# Designing a minibinder for a FeoA-like domain

The target is the ferrous iron transporter FeoA-like domain-containing protein.

Target sequence: MLSRSSDAVPLPLTDPSRPVVCVKVVAGHRLRQRLADLGIVPGTELNVVRPHAPGGPLVVEVRGSRLALGQGMAHGILVVPADTDGS

Starting binder sequence: SEEEILDILEEIEELGFPVLYPIYLIVYEARKNGGSEKDIARALIRFLREFLRENGENEEAARLIREIIRILEEELAQ

Backbone model:
Amino acid sequence: MLSRSSDAVPLPLTDPSRPVVCVKVVAGHRLRQRLADLGIVPGTELNVVRPHAPGGPLVVEVRGSRLALGQGMAHGILVVPADTDGS
Amino acid sequence: SEEEILDILEEIEELGFPVLYPIYLIVYEARKNGGSEKDIARALIRFLREFLRENGENEEAARLIREIIRILEEELAQ
């Protein structure tokens, strides 16, 4: 069970070498709806394809599709590392 | 009320004032350091007042920023 988002970080601050899972979207109604339309809701697995560059978009992969997330979109997505048990 | 503040911040961002990123960082750092919701509100008011001082020429943005400050000040008074 996730610990109240205390381990969650904004998506742009994560390590791009491994998948993460969205645990919370901190956004107003409009932005939250736009992210949901793109498939980004709590529980969604994301992979960072291109790390955040100053002033540039963050590129992520969601269900095989690549999305460019702007400054305001990406920082509202709180994530934790995907809890993958290899065995 | 959090959703209301974020909606207003998104409007300010659409006017060309990138406020979402610094706000998200302030909240993140405050919670990481064990800050209460009132600690967060105080930090946001401080940032927004300074932002207003530096960017007050845009009347629409200034009005929206003042509205957020008012909401936060009401929350502090409870």
């Amino acid at each position: 069970m996730l610990s109240r988002s205390s381990d969650a970080v904004p998506l742009p601050l994560t390590d791009p070498s491994r998948p993460v899972v969205c645990v919370k979207v901190v956004a107003g109604h409009r932005l939250r709806q736009r992210l949901a339309d793109l498939g980004i809701v709590p529980g969604t697995e994301l992979n960072v394809v291109r790390p955040h560059a100053p002033g540039g978009p963050l590129v992520v992969e969601v269900r095989g599709s690549r999305l460019a997330l702007g400054q305001g979109m990406a920082h509202g997505i709180l994530v934790v590392p995907a809890d993958t048990d290899g065995s | 009320s959090e959703e209301e503040i974020l909606d207003i911040l998104e409007e300010i961002e659409e006017l060309g004032f990138p406020v979402l990123y610094p706000i998200y960082l302030i909240v993140y750092e405050a919670r990481k350091n064990g800050g209460s919701e009132k600690d967060i509100a105080r930090a946001l008011i401080r940032f927004l007042r300074e932002f207003l001082r530096e960017n007050g020429e845009n009347e629409e943005a200034a009005r929206l920023i003042r509205e957020i400050i008012r909401i936060l000040e009401e929350e502090l008074a409870q």

Every structure and binding effect described here is a computational prediction, with nothing measured in a laboratory.

## 1. E10Q

Suppose someone swaps E10Q into the starting binder. Would that be an upgrade for predicted binding? No, a downgrade. Glu10, in the binder's first helix, hydrogen-bonds to the backbone of target Gly28 and Leu31 and rests against Leu31. With glutamine, the binder cannot be placed reliably. The two side chains are similar in size, so the lost charge may matter. The starting design remains the parent, the best so far and the basis for the next mutation.

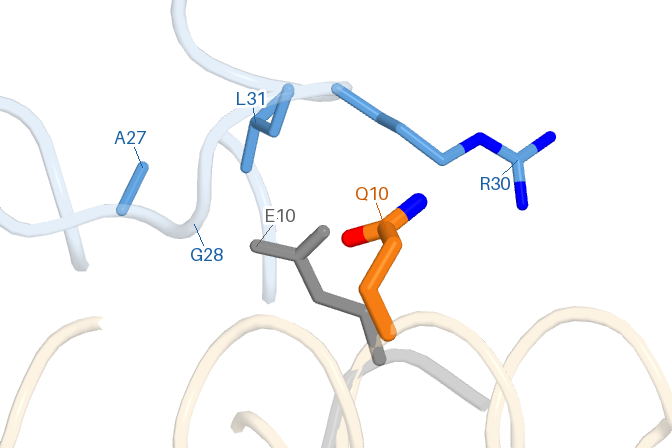
E10Q, with the old side chain in gray, the new one in orange, and target Ala27, Gly28, Arg30 and Leu31 in blue. In every panel, a dashed line is a polar contact in that particular model; a bond that most other predictions lack is treated as absent in the text.

## 2. L6Y

Does L6Y leave the binder's predicted affinity intact? No, it actually increases greatly. Leu6, in the first helix, lies against target Val26 and Ala27, and tyrosine keeps both partners. Its broad ring may cover this small nonpolar patch more fully. This variant becomes the parent.

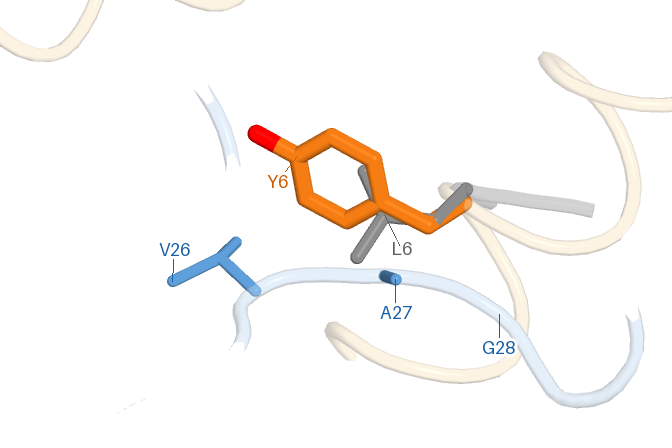
L6Y beside target Val26, Ala27 and Gly28.

## 3. L20Y

Does L20Y help predicted binding, hurt it, or make no difference? It hurts badly. Leu20, in the binder's second helix, sits against target Gly72, and with tyrosine no dependable binding arrangement emerges. Glycine lets a neighboring helix come close, probably leaving room for leucine but too little for a rigid ring.

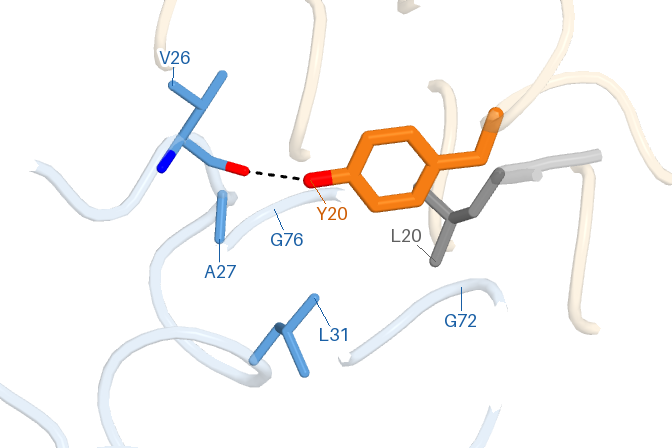
L20Y with target Val26, Ala27, Leu31, Gly72 and Gly76.

## 4. Y6F

After Y6F, is the binder predicted to attach better than before? No, it attaches less well in the model. Phenylalanine touches target Val26 and Ala27 just as tyrosine does, so these contacts do not explain the value of the hydroxyl. Elsewhere, binder Arg31 comes near target Lys24, a meeting of positive charges that may add a cost. Tyr6 stays.

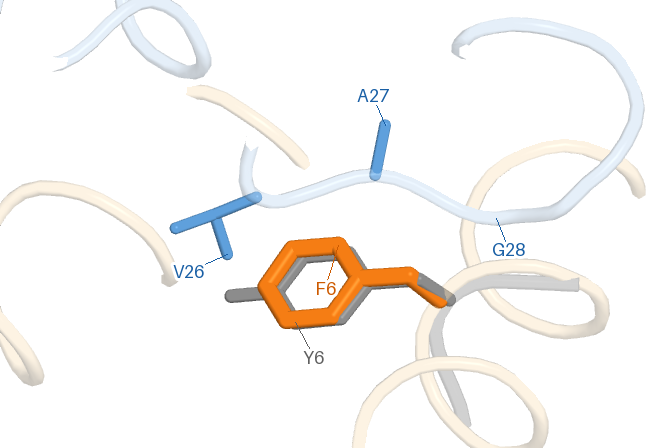
Y6F near target Val26, Ala27 and Gly28.

## 5. L20Q/Y21F

Would swapping in L20Q/Y21F upgrade predicted binding? No, it is a large downgrade. In the second helix, Gln20 gives up leucine's contact with target Gly72 and finds no lasting replacement. Phe21 keeps tyrosine's contact with target His75 but loses Gln71. Binder Glu10 also lets go of target Leu31, and binder Arg31 approaches target Lys24. A polar amide may suit the close fit at position 20 poorly, but the two mutations cannot be judged separately.

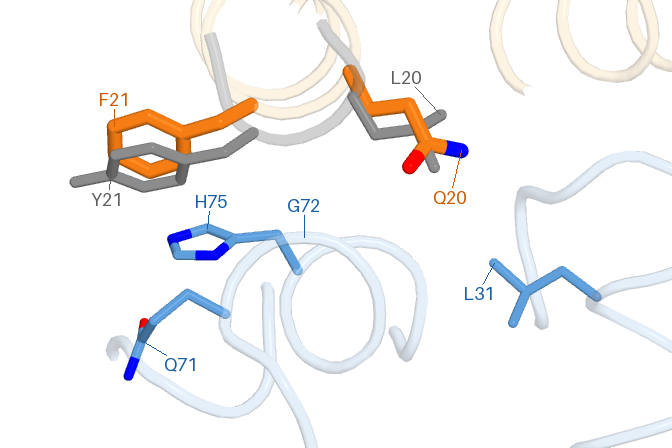
L20Q/Y21F with target Leu31, Gln71, Gly72 and His75.

## 6. E3M/E10L

Does predicted affinity survive E3M/E10L intact? No, it drops sharply. In the parent's first helix, Glu3 touches target His29 and forms a salt bridge with Arg32, while Glu10 hydrogen-bonds to the target backbone. Neither methionine nor leucine can make those polar links, and the model finds no convincing placement for the variant. Either loss, or both, could be responsible.

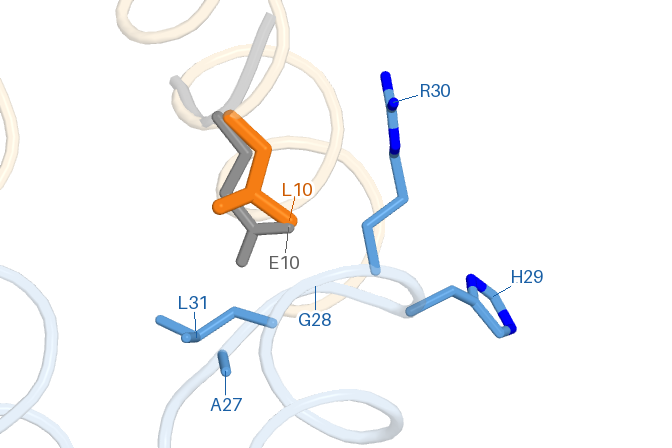
E10L, with the variant laid onto the parent's pose, near target Gly28, His29, Arg30 and Leu31.

## 7. Y6S

How does Y6S rate for predicted binding: helpful, harmful or neutral? Very harmful. Tyr6 covers target Val26 and Ala27, whereas with serine the binder's position becomes uncertain. Serine has a hydroxyl too, but evidently that is no substitute for a large side chain that reaches the patch.

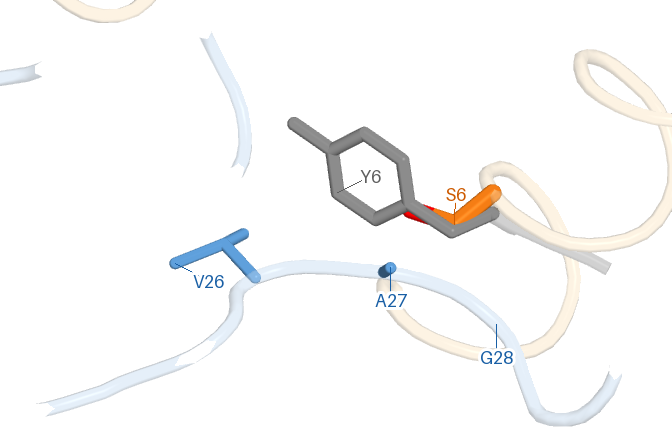
Y6S next to target Val26, Ala27 and Gly28.

## 8. Y21A

Can you say whether the binder is expected to attach better after Y21A? Yes, it attaches better in the prediction. Tyr21 touches target Gln71 and His75, and alanine keeps only His75. However, binder Leu25, one helical turn along, gains a contact with target Leu13. Removing the bulky ring may let the second helix settle more snugly. The new parent carries L6Y/Y21A.

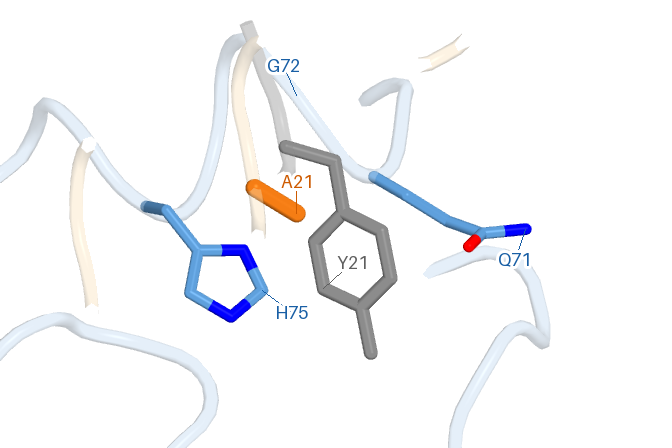
Y21A beside target Gln71, Gly72 and His75.

## 9. E3D

Suppose the next mutation is E3D. Is that an upgrade for computed binding? No, more of a wash. The shorter aspartate loses the contacts that Glu3 makes with target Gly28 and His29, yet keeps the salt bridge to Arg32. This suggests that charge counts for more than reach here. The parent keeps Glu3.

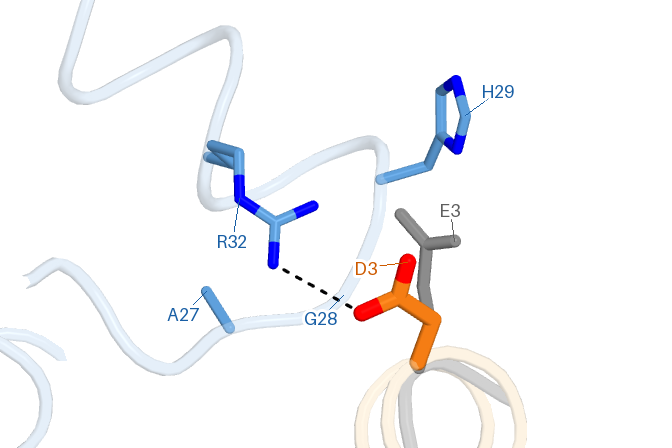
E3D with target Ala27, Gly28, His29 and Arg32.

## 10. Y28F

Does Y28F leave the expected affinity intact? Yes, it is essentially unchanged. Tyr28, in the second helix, lies across target Val9, Pro10 and Leu13, and phenylalanine reaches the same residues. The ring appears to do the work on this hydrophobic surface, and the hydroxyl seems dispensable, unlike that of binder Tyr6. The parent is retained.

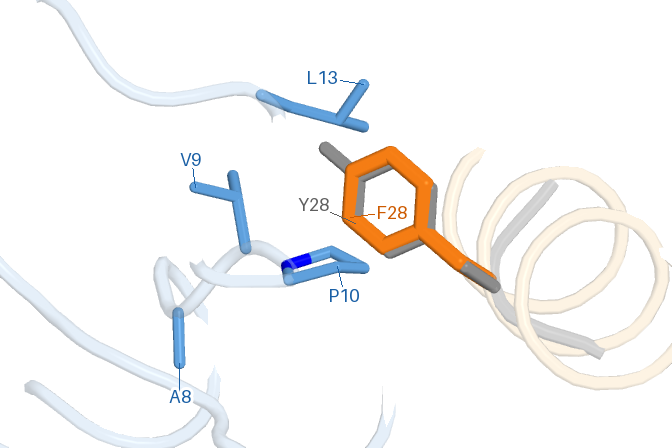
Y28F near target Ala8, Val9, Pro10 and Leu13.

## 11. L25A

Is L25A a help, a harm or neutral for modelled binding? A serious harm. Leu25 reaches from the second helix to target Leu13 and His75, while alanine keeps no consistent hold on the target. Shortening this side chain probably leaves a gap between those two residues.

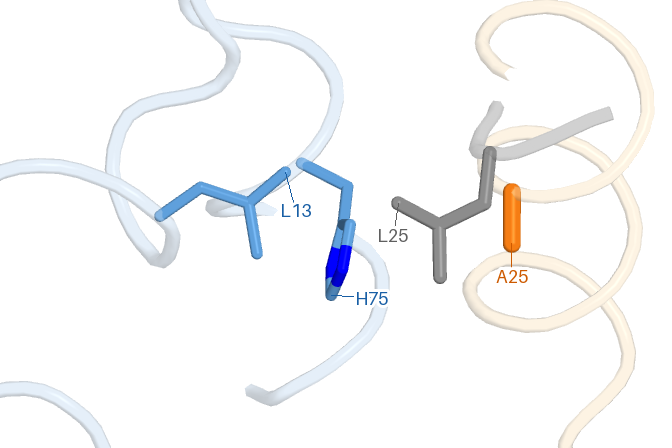
L25A with target Leu13 and His75.

## 12. E10F/Y24L

With E10F/Y24L, does the modelled binder attach better than before? No, it is predicted to attach less well. Phe10 leans on target Arg30 and Leu31 but cannot make glutamate's hydrogen bonds. In the second helix, Leu24 still touches target Val26 and His75, but loses Tyr24's contact with Gly76 and its hydrogen bond to the Val26 backbone.

Binder Asp7 gains a hydrogen bond to the backbone of target Arg30, and binder Ala21 reaches target Gln71. These gains apparently fall short of the losses, which cannot be apportioned between the mutations.

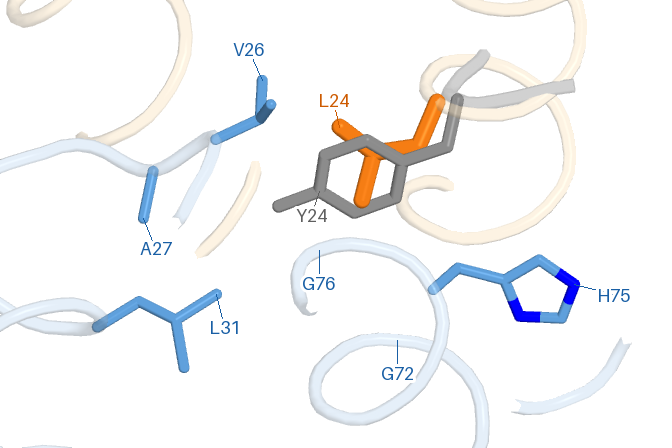
Y24L among target Val26, Ala27, Leu31, Gly72, His75 and Gly76.

## 13. Y6D

If someone swaps in Y6D, does predicted binding get an upgrade? No, a steep downgrade. The ring that covers target Val26 and Ala27 is gone, and the model no longer settles on a trustworthy complex. Aspartate is short, like serine, and also brings a charge that this nonpolar patch is unlikely to accommodate.

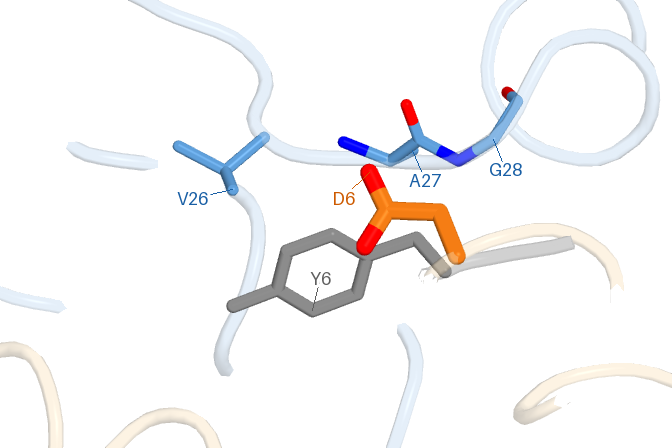
Y6D, with the variant laid onto the parent's pose, beside target Val26, Ala27 and Gly28.

## 14. L25M

Is the computed affinity intact after L25M? Yes, it holds about level. Methionine preserves leucine's contacts with target Leu13 and His75. Taken with the alanine result, this suggests that the position needs hydrophobic bulk but is flexible about shape. Leu25 stays in the parent.

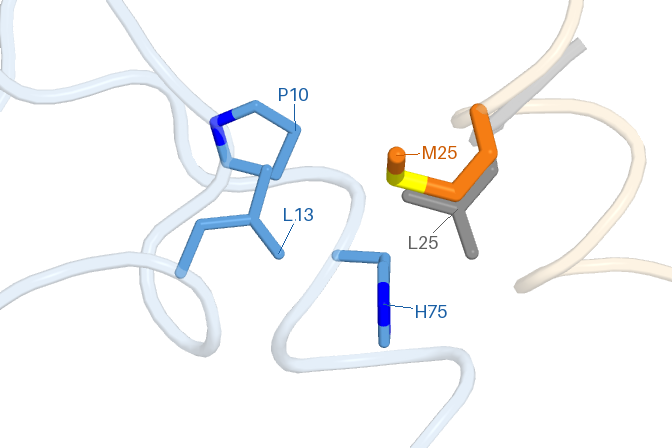
L25M near target Pro10, Leu13 and His75.

## 15. Y6N/E10Y

What is the predicted verdict on Y6N/E10Y: helps, hurts or neutral? It hurts severely. The variant gives up both Tyr6's cover of target Val26 and Ala27 and the acid that bonds to the backbone of target Gly28 and Leu31. Its placement is unresolved. Small polar residues at position 6 and a neutral one at position 10 have each fared poorly alone, so both mutations may contribute.

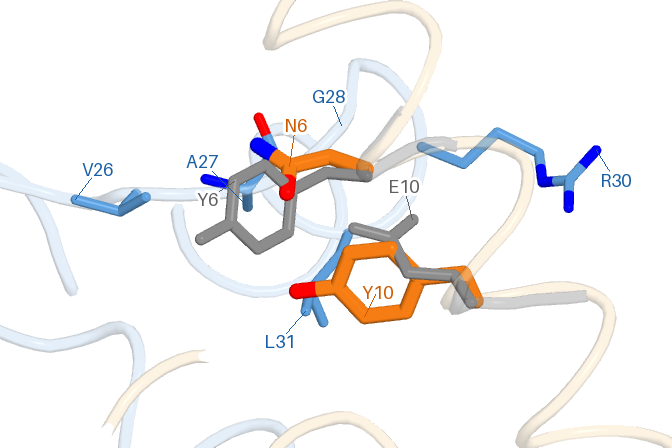
Y6N/E10Y, with the variant laid onto the parent's pose, near target Val26, Ala27, Gly28, Arg30 and Leu31.

## 16. E10D

Could you say whether E10D makes the binder attach better in the prediction? No, it is expected to attach about as before. Aspartate loses glutamate's backbone hydrogen bonds and its contact with target Leu31, but forms a salt bridge with target Arg30. The positively charged surroundings seem to offer an acid more than one way to engage, which would fit the poorer showing of every variant with an uncharged residue here. Glu10 is kept.

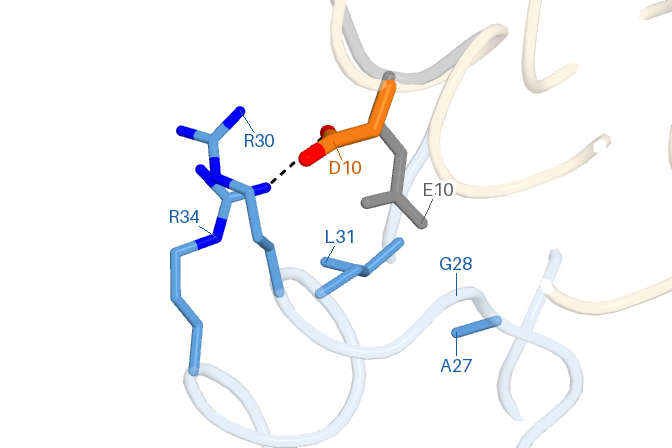
E10D with target Gly28, Arg30, Leu31 and Arg34.

## 17. A21S/Y24T

Suppose A21S/Y24T goes in. Would predicted binding be upgraded? No, it is heavily downgraded. Ser21 keeps alanine's contact with target His75 and adds a hydrogen bond to it. Thr24 touches target Pro10 and His75 but loses tyrosine's hold on Val26 and Gly76. Binder Leu25 also separates from target Leu13 and His75, and binder Glu10 loses its hydrogen bond to target Leu31. The second helix may be seated less well, though neither mutation can be singled out.

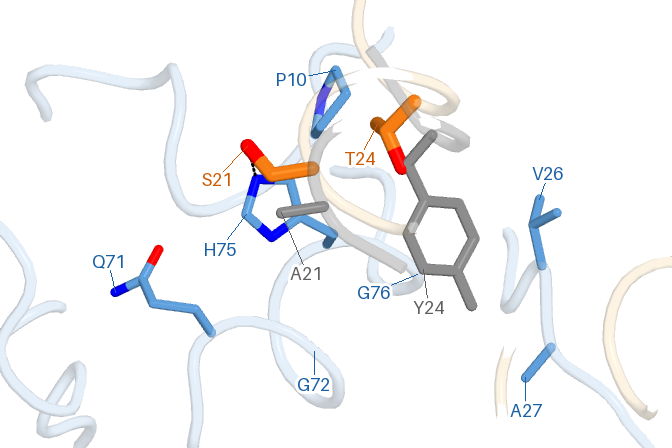
A21S/Y24T with target Pro10, Val26, His75 and Gly76.

## 18. Y28D

Does Y28D preserve the predicted affinity? No, it falls a long way. Aspartate makes no stable contact where tyrosine covers target Val9, Pro10 and Leu13. Binder Leu25 loses target Leu13 as well, and binder Glu10 loses its hydrogen bond to target Leu31. New links from binder Asp7 to the target Arg30 backbone and from binder Leu20 to target Met73 do not compensate. A short, charged side chain is likely a poor match for this oily surface.

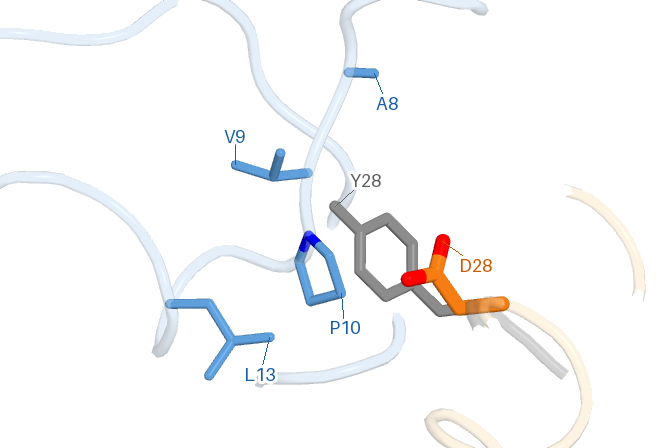
Y28D beside target Ala8, Val9, Pro10 and Leu13.

## 19. E3D/Y24H

Does E3D/Y24H help, hurt or leave predicted binding alone? It helps. Asp3 keeps the salt bridge to target Arg32 and the contact with His29, and now also hydrogen-bonds to His29, though it no longer touches Gly28. His24 retains tyrosine's contacts with target Val26, His75 and Gly76 without the hydrogen bond to the Val26 backbone. Binder Glu10 loses its hydrogen bond to target Leu31.

Because E3D alone is neutral in this same parent, the gain seems to need His24, either by itself or together with Asp3. The smaller ring may fit more comfortably, but the contacts do not settle the reason. Both mutations are kept.

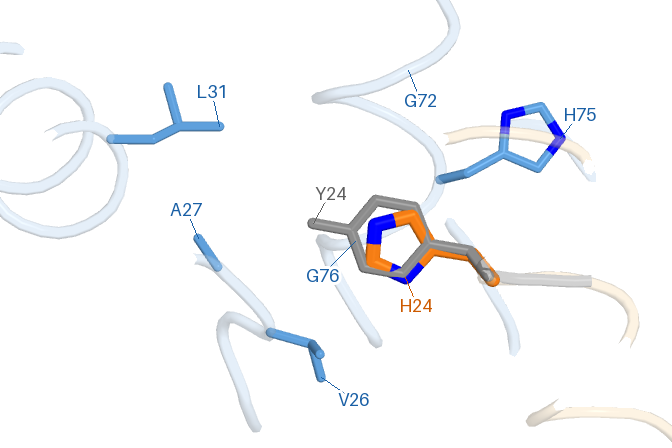
Y24H among target Val26, Ala27, Leu31, Gly72, His75 and Gly76.

## What this target wants from a binder

The best design carries E3D/L6Y/Y21A/Y24H. It is predicted to bind far better than the starting binder, and its interface is modelled with confidence.

Final binder sequence: SEDEIYDILEEIEELGFPVLAPIHLIVYEARKNGGSEKDIARALIRFLREFLRENGENEEAARLIREIIRILEEELAQ

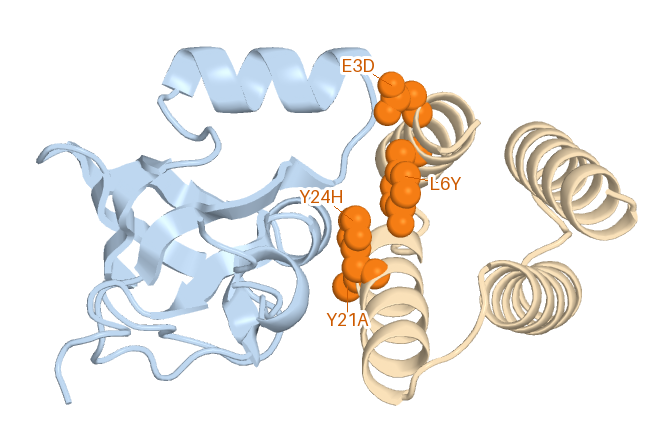
The whole final complex, with the target in pale blue, the binder in pale orange and the side chains that differ from the start as orange spheres.

On the binder's first helix, the predictions favor acids facing the target's Gly28 to Arg32 stretch. Position 3 pairs with target Arg32, and position 10 engages the target backbone or Arg30. Glutamate and aspartate both serve at either position. Binder Asp7, never mutated, adds hydrogen bonds to target His29. Position 6 does best with tyrosine over target Val26 and Ala27, ahead of phenylalanine and well ahead of leucine.

On the second helix, they favor side chains sized to their sites: leucine at 20 against target Gly72, a small alanine at 21 beside His75, and leucine or methionine at 25 between Leu13 and His75. Position 24 appears to suit a ring spanning target Val26, His75 and Gly76, with histidine tested only alongside Asp3. Position 28 takes tyrosine or phenylalanine over target Val9, Pro10 and Leu13.

The predictions argue against removing the charge at binder position 10, placing small polar residues at 6, crowding 20 or 21 with tyrosine, trimming 25 to alanine, or putting aspartate at 28. Binder Arg31 still lies near the like-charged target Lys24, and whether relieving that would help is untested.